# Fitting a nanobody to ribosome-associated factor Y

How does a binder grip a surface where oily and polar side chains lie side by side? On ribosome-associated factor Y from Gammaproteobacteria, strands bearing valine, leucine and glutamate adjoin a helix carrying lysines. Covering the oily groups is favorable, but polar groups that lose water need new partners.

Every structure and outcome here is computed, and none is measured.

Target sequence: MTLNITSKQMDITPAIREHLEERLAKLGKWQTQLISPHFVLNKVPNGFSVEASIGTPLGNLLASATSDDMYKAINEVEEKLERQLNKLQHKSESRRADERLKDSFEN

Starting nanobody: QLQLVESGGGLVQAGGSLRLSCTASGRSFLMGWFRQGPGKEREFVASIFVSSGFTYYADSVKGRFTISRDNAKNTLYLQMNSLKSEDTAVYYCAKNDDDYGSINGSASSEYNVWGKGTRVTVSS

This is the structural model for those sequences.
């Protein structure tokens, strides 16, 4: 799996790459194939912006976050990706038949 | 207060082509097209992730429609080919200009700015 990181407004240091790799590895808990993970990191007014795009066999995960701390922004994106993986895993388990489930994971 | 202006709708014969345009102002991170046919719920058509160019399409339009964006003009396009009568709908441009989380960009709740729509009618 190749992690693609881009930025036009800041250097991607080894520390940033290592942090992203660690957070991305946490997504392995869901045992879902991650296809072409791509993170875009930039400086913005008052902070840092992180956007992520990751393919899976069940859909493409998209997340963004902005924070005054680059590592916090990365963590927030990773947490959003975890929530999306939970939604996909719930759908894969065919939990739509649950009588009180109001949510739809597909549109 | 409209940040999105659609154009390009009209009447077209089945099998024909039409290109919709959507001019945006301000920041755009996720952009997409939705449509609402007569008596139907609004449905997803296509999305584009602005920074990476990643695109996604509803199954009903895949292979026939192409979403694209001109970054210099901040303009979103939908090229619609091989049009069918079931493509008749009001087409809406939408974007997200804030932090988000999405699967494919396909849920309308993931978009916080919407255009007024442009009508497309496909005749047999």
């Amino acid at each position: 799996m190749t992690l693609n990181i881009t930025s036009k407004q800041m250097d991607i240091t080894p520390a940033i790459r290592e942090h992203l790799e660690e957070r991305l590895a946490k997504l392995g808990k869901w045992q879902t194939q991650l296809i072409s993970p791509h993170f875009v990191l930039n400086k913005v007014p008052n902070g840092f912006s992180v956007e992520a795009s990751i393919g899976t066999p069940l859909g493409n995960l998209l997340a963004s976050a902005t924070s005054d701390d680059m590592y916090k922004a990365i963590n927030e994106v990773e947490e959003k990706l975890e929530r999306q993986l939970n939604k996909l895993q719930h759908k894969s388990e065919s939990r739509r038949a649950d009588e009180r489930l109001k949510d739809s994971f597909e549109n | 207060q409209l940040q999105l202006v659609e154009s390009g709708g009209g009447l077209v014969q089945a099998g024909g082509s039409l290109r919709l345009s959507c001019t945006a102002s301000g920041r755009s991170f996720l952009m997409g097209w939705f449509r609402q046919g007569p008596g139907k719920e609004r449905e997803f058509v296509a999305s584009i992730f602005v920074s990476s160019g990643f695109t996604y399409y509803a199954d009903s339009v895949k292979g026939r429609f192409t979403i694209s964006r001109d970054n210099a003009k901040n303009t979103l396009y939908l090229q619609m080919n091989s049009l069918k009568s079931e493509d008749t709908a009001v087409y809406y441009c939408a974007k997200n200009d804030d932090d988000y989380g999405s699967i494919n960009g396909s849920a309308s709740s993931e978009y916080n700015v919407w255009g007024k729509g442009t009508r497309v009618t496909v005749s047999s």

Numbering runs sequentially along each chain, without an antibody scheme. Replacements are always in the binder, and target residues are labelled as such. Each variant is made from the reference, the best design so far.

## Variant 1

Q: D99 hydrogen-bonds to target T66, Y100 pairs backbones with target S64, and S106 has no steady partner. Gain, loss or no change from D to S at position 99, Y to T at 100 and S to Q at 106?

A: A large predicted loss, with no reliable placement on the target. Losing aspartate's bonds may contribute.

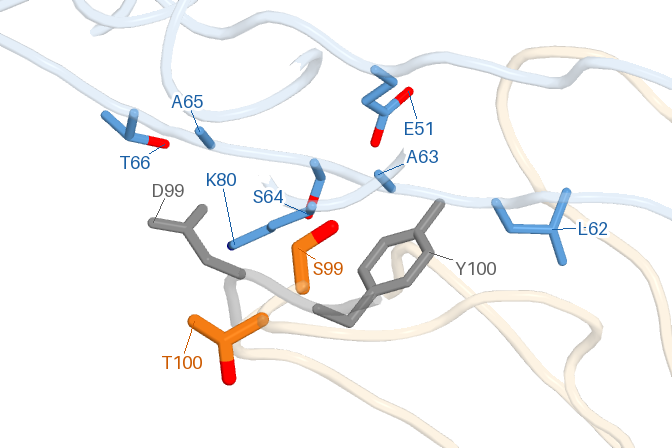
Replacements at 99 and 100 on the reference pose near target S64 and T66, with old side chains gray, new orange and target residues blue. Dashes in these pictures mark polar contacts in a single prediction; only those that persist from model to model count as bonds in the text.

## Variant 2

Q: G101 grazes target L62, A63 and Q84, while E110 lacks steady contact. Is G to A at position 101, with E to D at 110, a downgrade?

A: No, a predicted upgrade, and our new reference. A101 rests against target K80, so its methyl group may help, though neither replacement is tested alone.

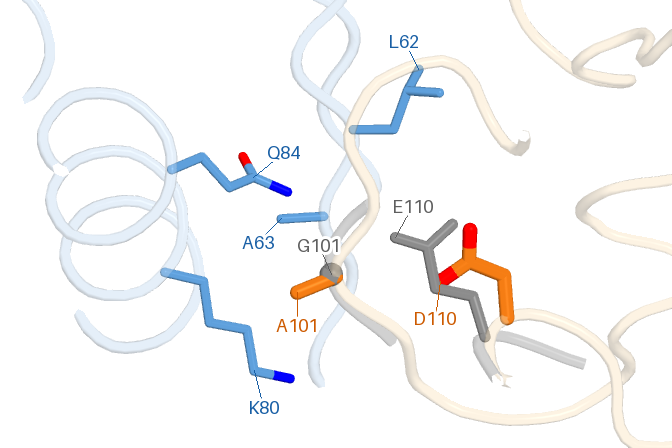
A101 and D110, with target L62, K80 and Q84.

## Variant 3

Q: A101 touches target K80, and N104 hydrogen-bonds to target N60's backbone. Will A to L at position 101, with N to S at 104, bind worse?

A: Yes, far worse in prediction, with no convincing pose. Leucine may crowd the helix, or serine may fall short of the strand.

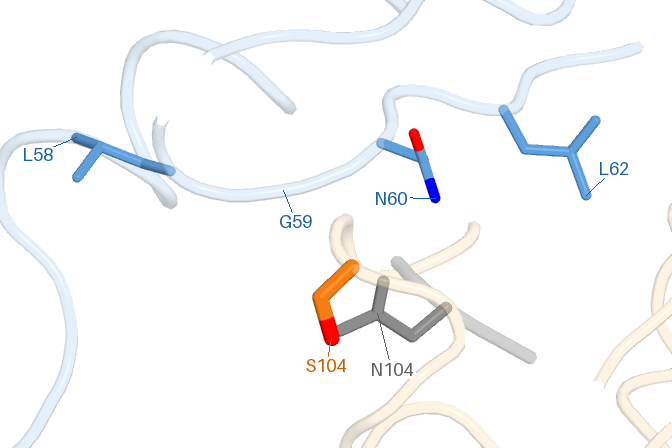
N to S at position 104, near target G59 and N60.

## Variant 4

Q: G105 only brushes target L62. Does G to T at position 105 enhance affinity?

A: No, predicted affinity is greatly diminished, and the placement is uncertain. This loop arrangement may need glycine's smallness or flexibility.

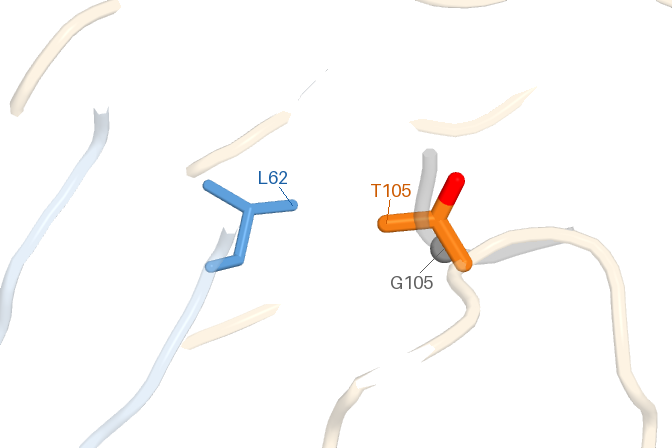
T105 overlaid on the reference pose, beside target L62.

## Variant 5

Q: F54 lies against target S53, I54 and N60. True or false: F to Q at position 54 loosens binding.

A: False; predicted binding is roughly equal, so the reference stays. Q54 hydrogen-bonds to target S53, perhaps offsetting the lost ring.

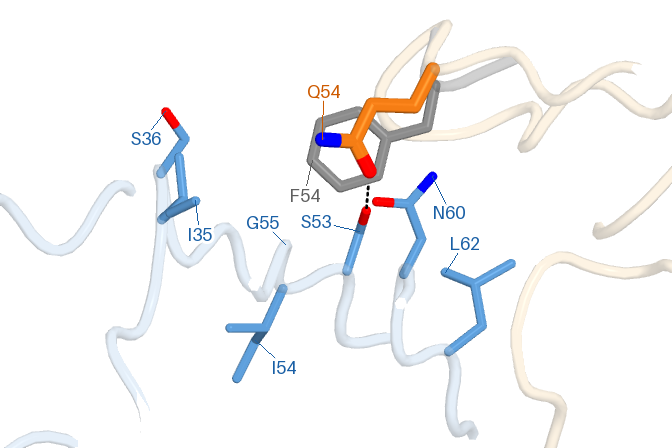
F to Q at position 54, near target S53, I54 and N60.

## Variant 6

Q: F29 leans on target E51. Does F to N at position 29 make a tighter or looser binder?

A: Neither; modelled affinity about matches the reference, which we keep. N29 scarcely reaches target E51, and binder F54 leaves target S53, suggesting that neither contact matters much here.

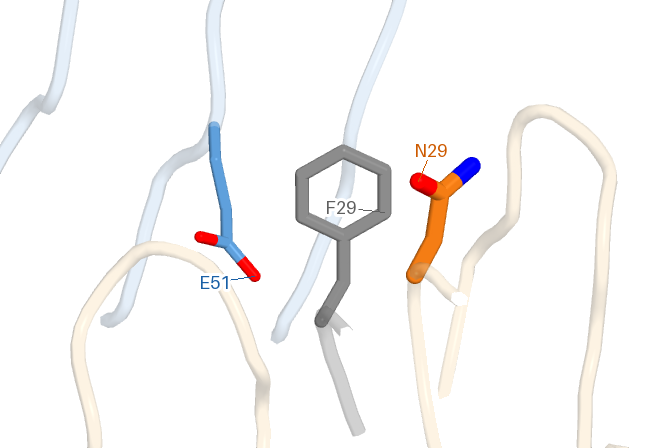
F to N at position 29, beside target E51.

## Variant 7

Q: F49 presses against target L62. Gain, loss or no change from F to S at position 49?

A: A large predicted gain, which we carry forward. S49 hardly meets target L62, so contacts alone do not explain it. Perhaps the ring crowds the interface.

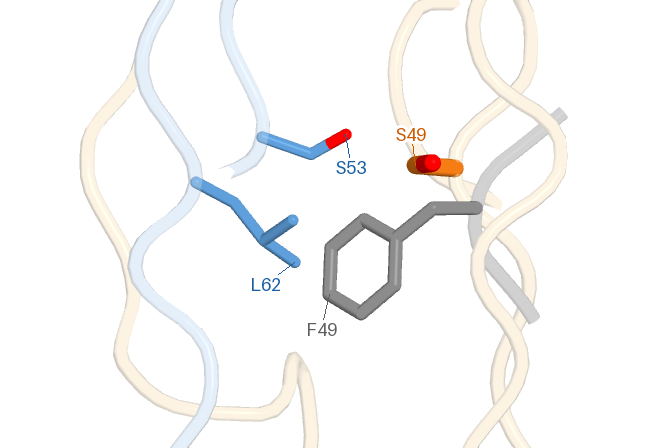
F to S at position 49, near target S53 and L62.

## Variant 8

Q: S49 skims target L62, S51 meets target V40 and E51, and I103 contacts target G59, Q84 and L88. Should S to F at position 49, S to T at 51 and I to Q at 103 count as a downgrade?

A: Yes, a steep predicted downgrade, without a dependable pose. Restoring the unfavorable F49 probably contributes, and glutamine may suit isoleucine's partly oily surroundings poorly.

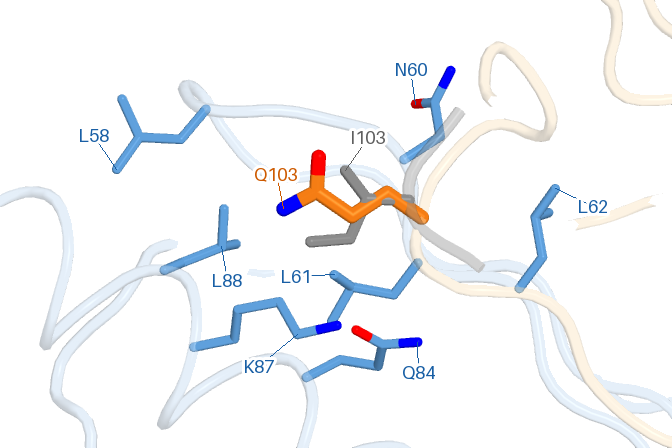
Q103 on the reference pose, near target Q84, K87 and L88.

## Variant 9

Q: S52 touches target H38, D99 bonds to target T66, and S102 pairs backbones with target L62. Will S to Q at position 52, D to R at 99 and S to W at 102 worsen binding?

A: Yes, computed binding is far worse, and no clear pose emerges. Each replacement adds bulk and one reverses a charge, so any could be responsible.

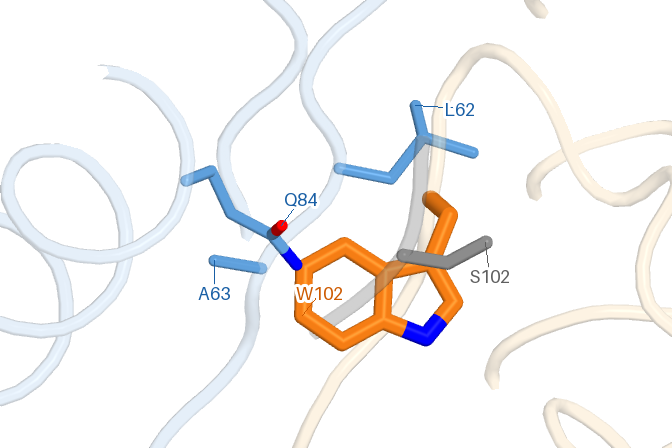
W102 on the reference pose, near target L62, A63 and Q84.

## Variant 10

Q: Again S52 meets target H38, and S102 pairs with target L62. Does S to G at position 52, with S to I at 102, enhance affinity?

A: No, expected affinity falls sharply. The binder shifts, both new residues make only glancing contact, and the backbone bond at 102 disappears. New bonds to target E51 apparently cannot compensate.

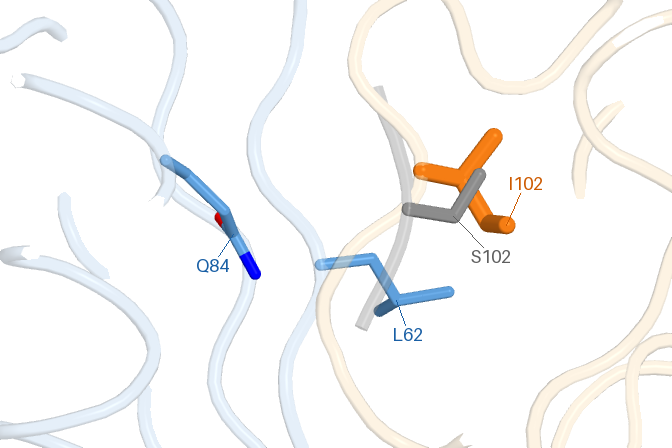
S to I at position 102, near target L62 and Q84.

## Variant 11

Q: R27 grazes target T66, I103 contacts target G59, Q84 and L88, and G105 brushes target L62. True or false: R to Q at position 27, I to F at 103 and G to T at 105 loosen binding.

A: False; predicted binding tightens, and this becomes the reference. The pose shifts, with F103 pairing backbones with target L62 and T105 with target N60, roles earlier held by S102 and N104. Q27 has no steady partner. This slide of one residue may explain why T105, harmful alone, now fits.

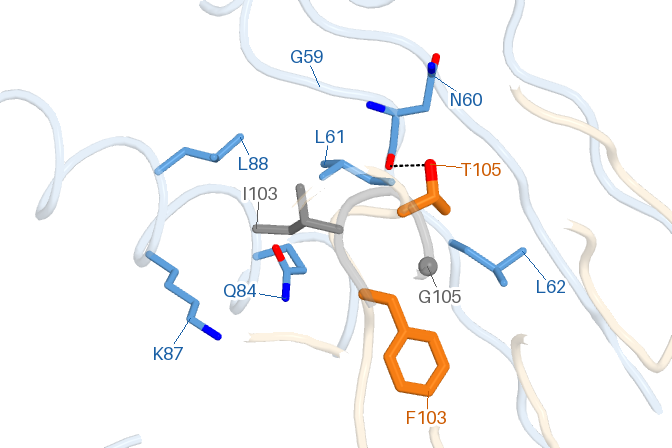
F103 and T105, with target N60, L62 and Q84.

## Variant 12

Q: S102 now hydrogen-bonds to target K80's backbone and, through its own backbone, to target Q84. Is binding tighter or looser with S to W at position 102?

A: Far looser, by prediction. W102 rests on target Q84 without either bond, and binder D110 loses its bond to that glutamine. A small hydrogen-bonding side chain seems to suit this spot.

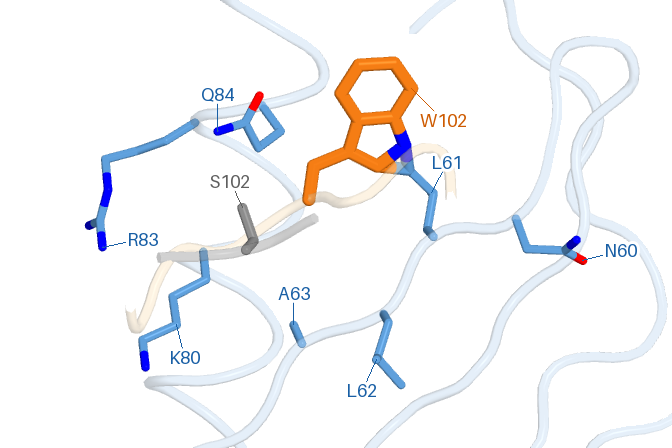
S to W at position 102, near target K80 and Q84.

## Variant 13

Q: S49 and S52 hydrogen-bond to target E51, and T105 to target N60's backbone. Gain, loss or no change from S to L at position 49, S to N at 52 and T to Q at 105?

A: A heavy predicted loss, with no trustworthy pose. Removing three hydroxyl groups plausibly disrupts these closely fitted bonds.

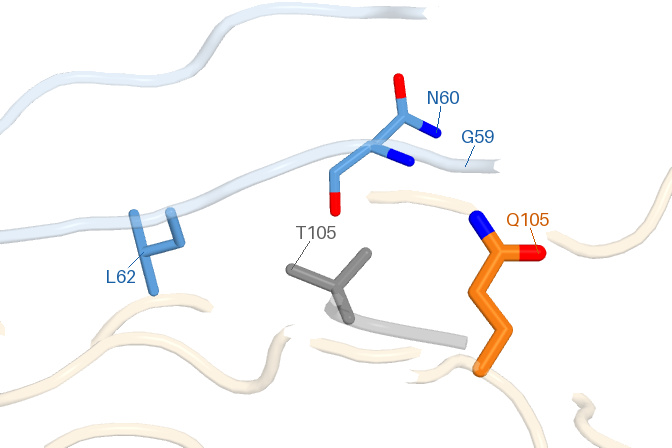
Q105 on the reference pose, near target G59, N60 and L62.

## Variant 14

Q: S49 bonds to target E51, and both it and F103 touch target L62. Is S to N at position 49, with F to R at 103, a downgrade?

A: Yes, a severe one in the prediction, leaving the pose unresolved. Charged arginine may cover leucine poorly, and asparagine may be too large.

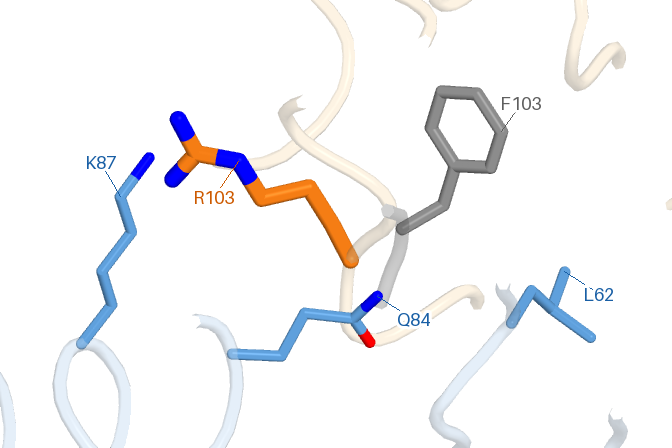
F to R at position 103, near target L62, Q84 and K87.

## Variant 15

Q: S49 bonds to target E51, while F54 now spans target H38, V40, E51, S53 and L62. Will S to H at position 49, with F to H at 54, bind worse?

A: Yes, much worse as modelled, with no credible placement. Histidine may be too bulky at 49, too polar at 54, or both.

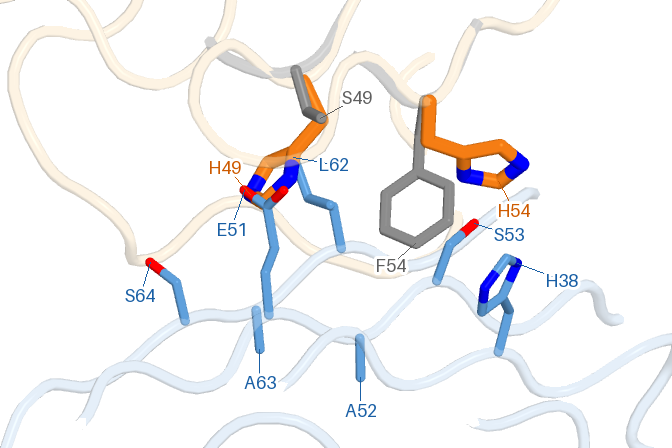
H49 and H54 on the reference pose, near target H38, E51 and L62.

## Variant 16

Q: F54 covers that same patch of target strands. Does F to S at position 54, alone, enhance affinity?

A: No, predicted affinity drops steeply, and no firm pose results. Serine probably cannot fill the space. Glutamine is tolerated in variant 5, but there the ring it replaces has different neighbors.

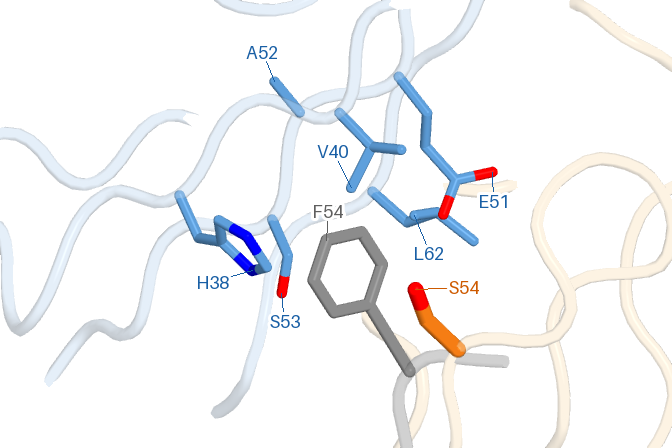
F to S at position 54, near target H38, V40 and L62.

## Variant 17

Q: F103 lies against target L62, while D110 bonds to target Q84 and forms a salt bridge with target K87. True or false: F to I at position 103, with D to N at 110, loosens binding.

A: True; computed binding is far weaker. The pose shifts, I103 meets target Q84, N110 has no steady partner, and bonds to target K80 vanish. The missing ring, the missing charge or both may be responsible.

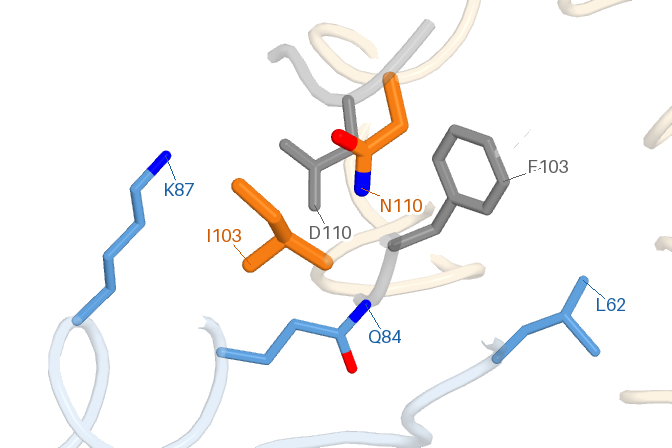
I103 and N110, with target L62, Q84 and K87.

## Variant 18

Q: Y56 hydrogen-bonds to target S53 and touches target N60, while Y100 skims target K80 and R83. Is Y to W at position 56, with Y to L at 100, tighter or looser?

A: Looser in prediction. W56 contacts target N60 and L62 but lacks the hydrogen bond, while L100 just reaches target K80. Losing the hydroxyl at 56 is a plausible but unisolated cause.

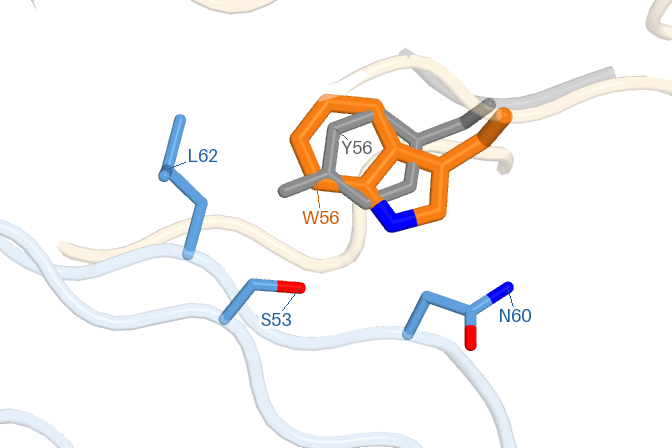
Y to W at position 56, near target S53, N60 and L62.

## What the target wants

Variant 11 is the best overall, predicted to bind far better than the start. It carries Q27, S49, A101, F103, T105 and D110.

Final sequence: QLQLVESGGGLVQAGGSLRLSCTASGQSFLMGWFRQGPGKEREFVASISVSSGFTYYADSVKGRFTISRDNAKNTLYLQMNSLKSEDTAVYYCAKNDDDYASFNTSASSDYNVWGKGTRVTVSS

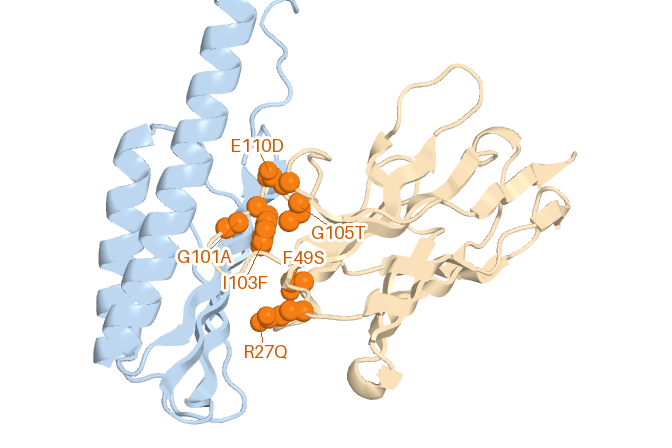
The final complex, with the target pale blue, the binder pale orange and side chains differing from the start as orange spheres.

Across the strands, the predictions favor small hydroxyl side chains at binder positions 49 and 52 for target E51, phenylalanine at 54 over target V40 and L62, and tyrosine at 56 for target S53. F103 and T105 pair backbones with target L62 and N60. At the helix, they favor serine at 102 for target K80 and an acid at 110 for target K87.

Single replacements support S49, F54 and S102, while the other preferences rest on contacts and combined changes. The predictions argue against bulk at 49 or 102, shrinking 54 to serine in the final pose, and introducing T105 without its accompanying replacements.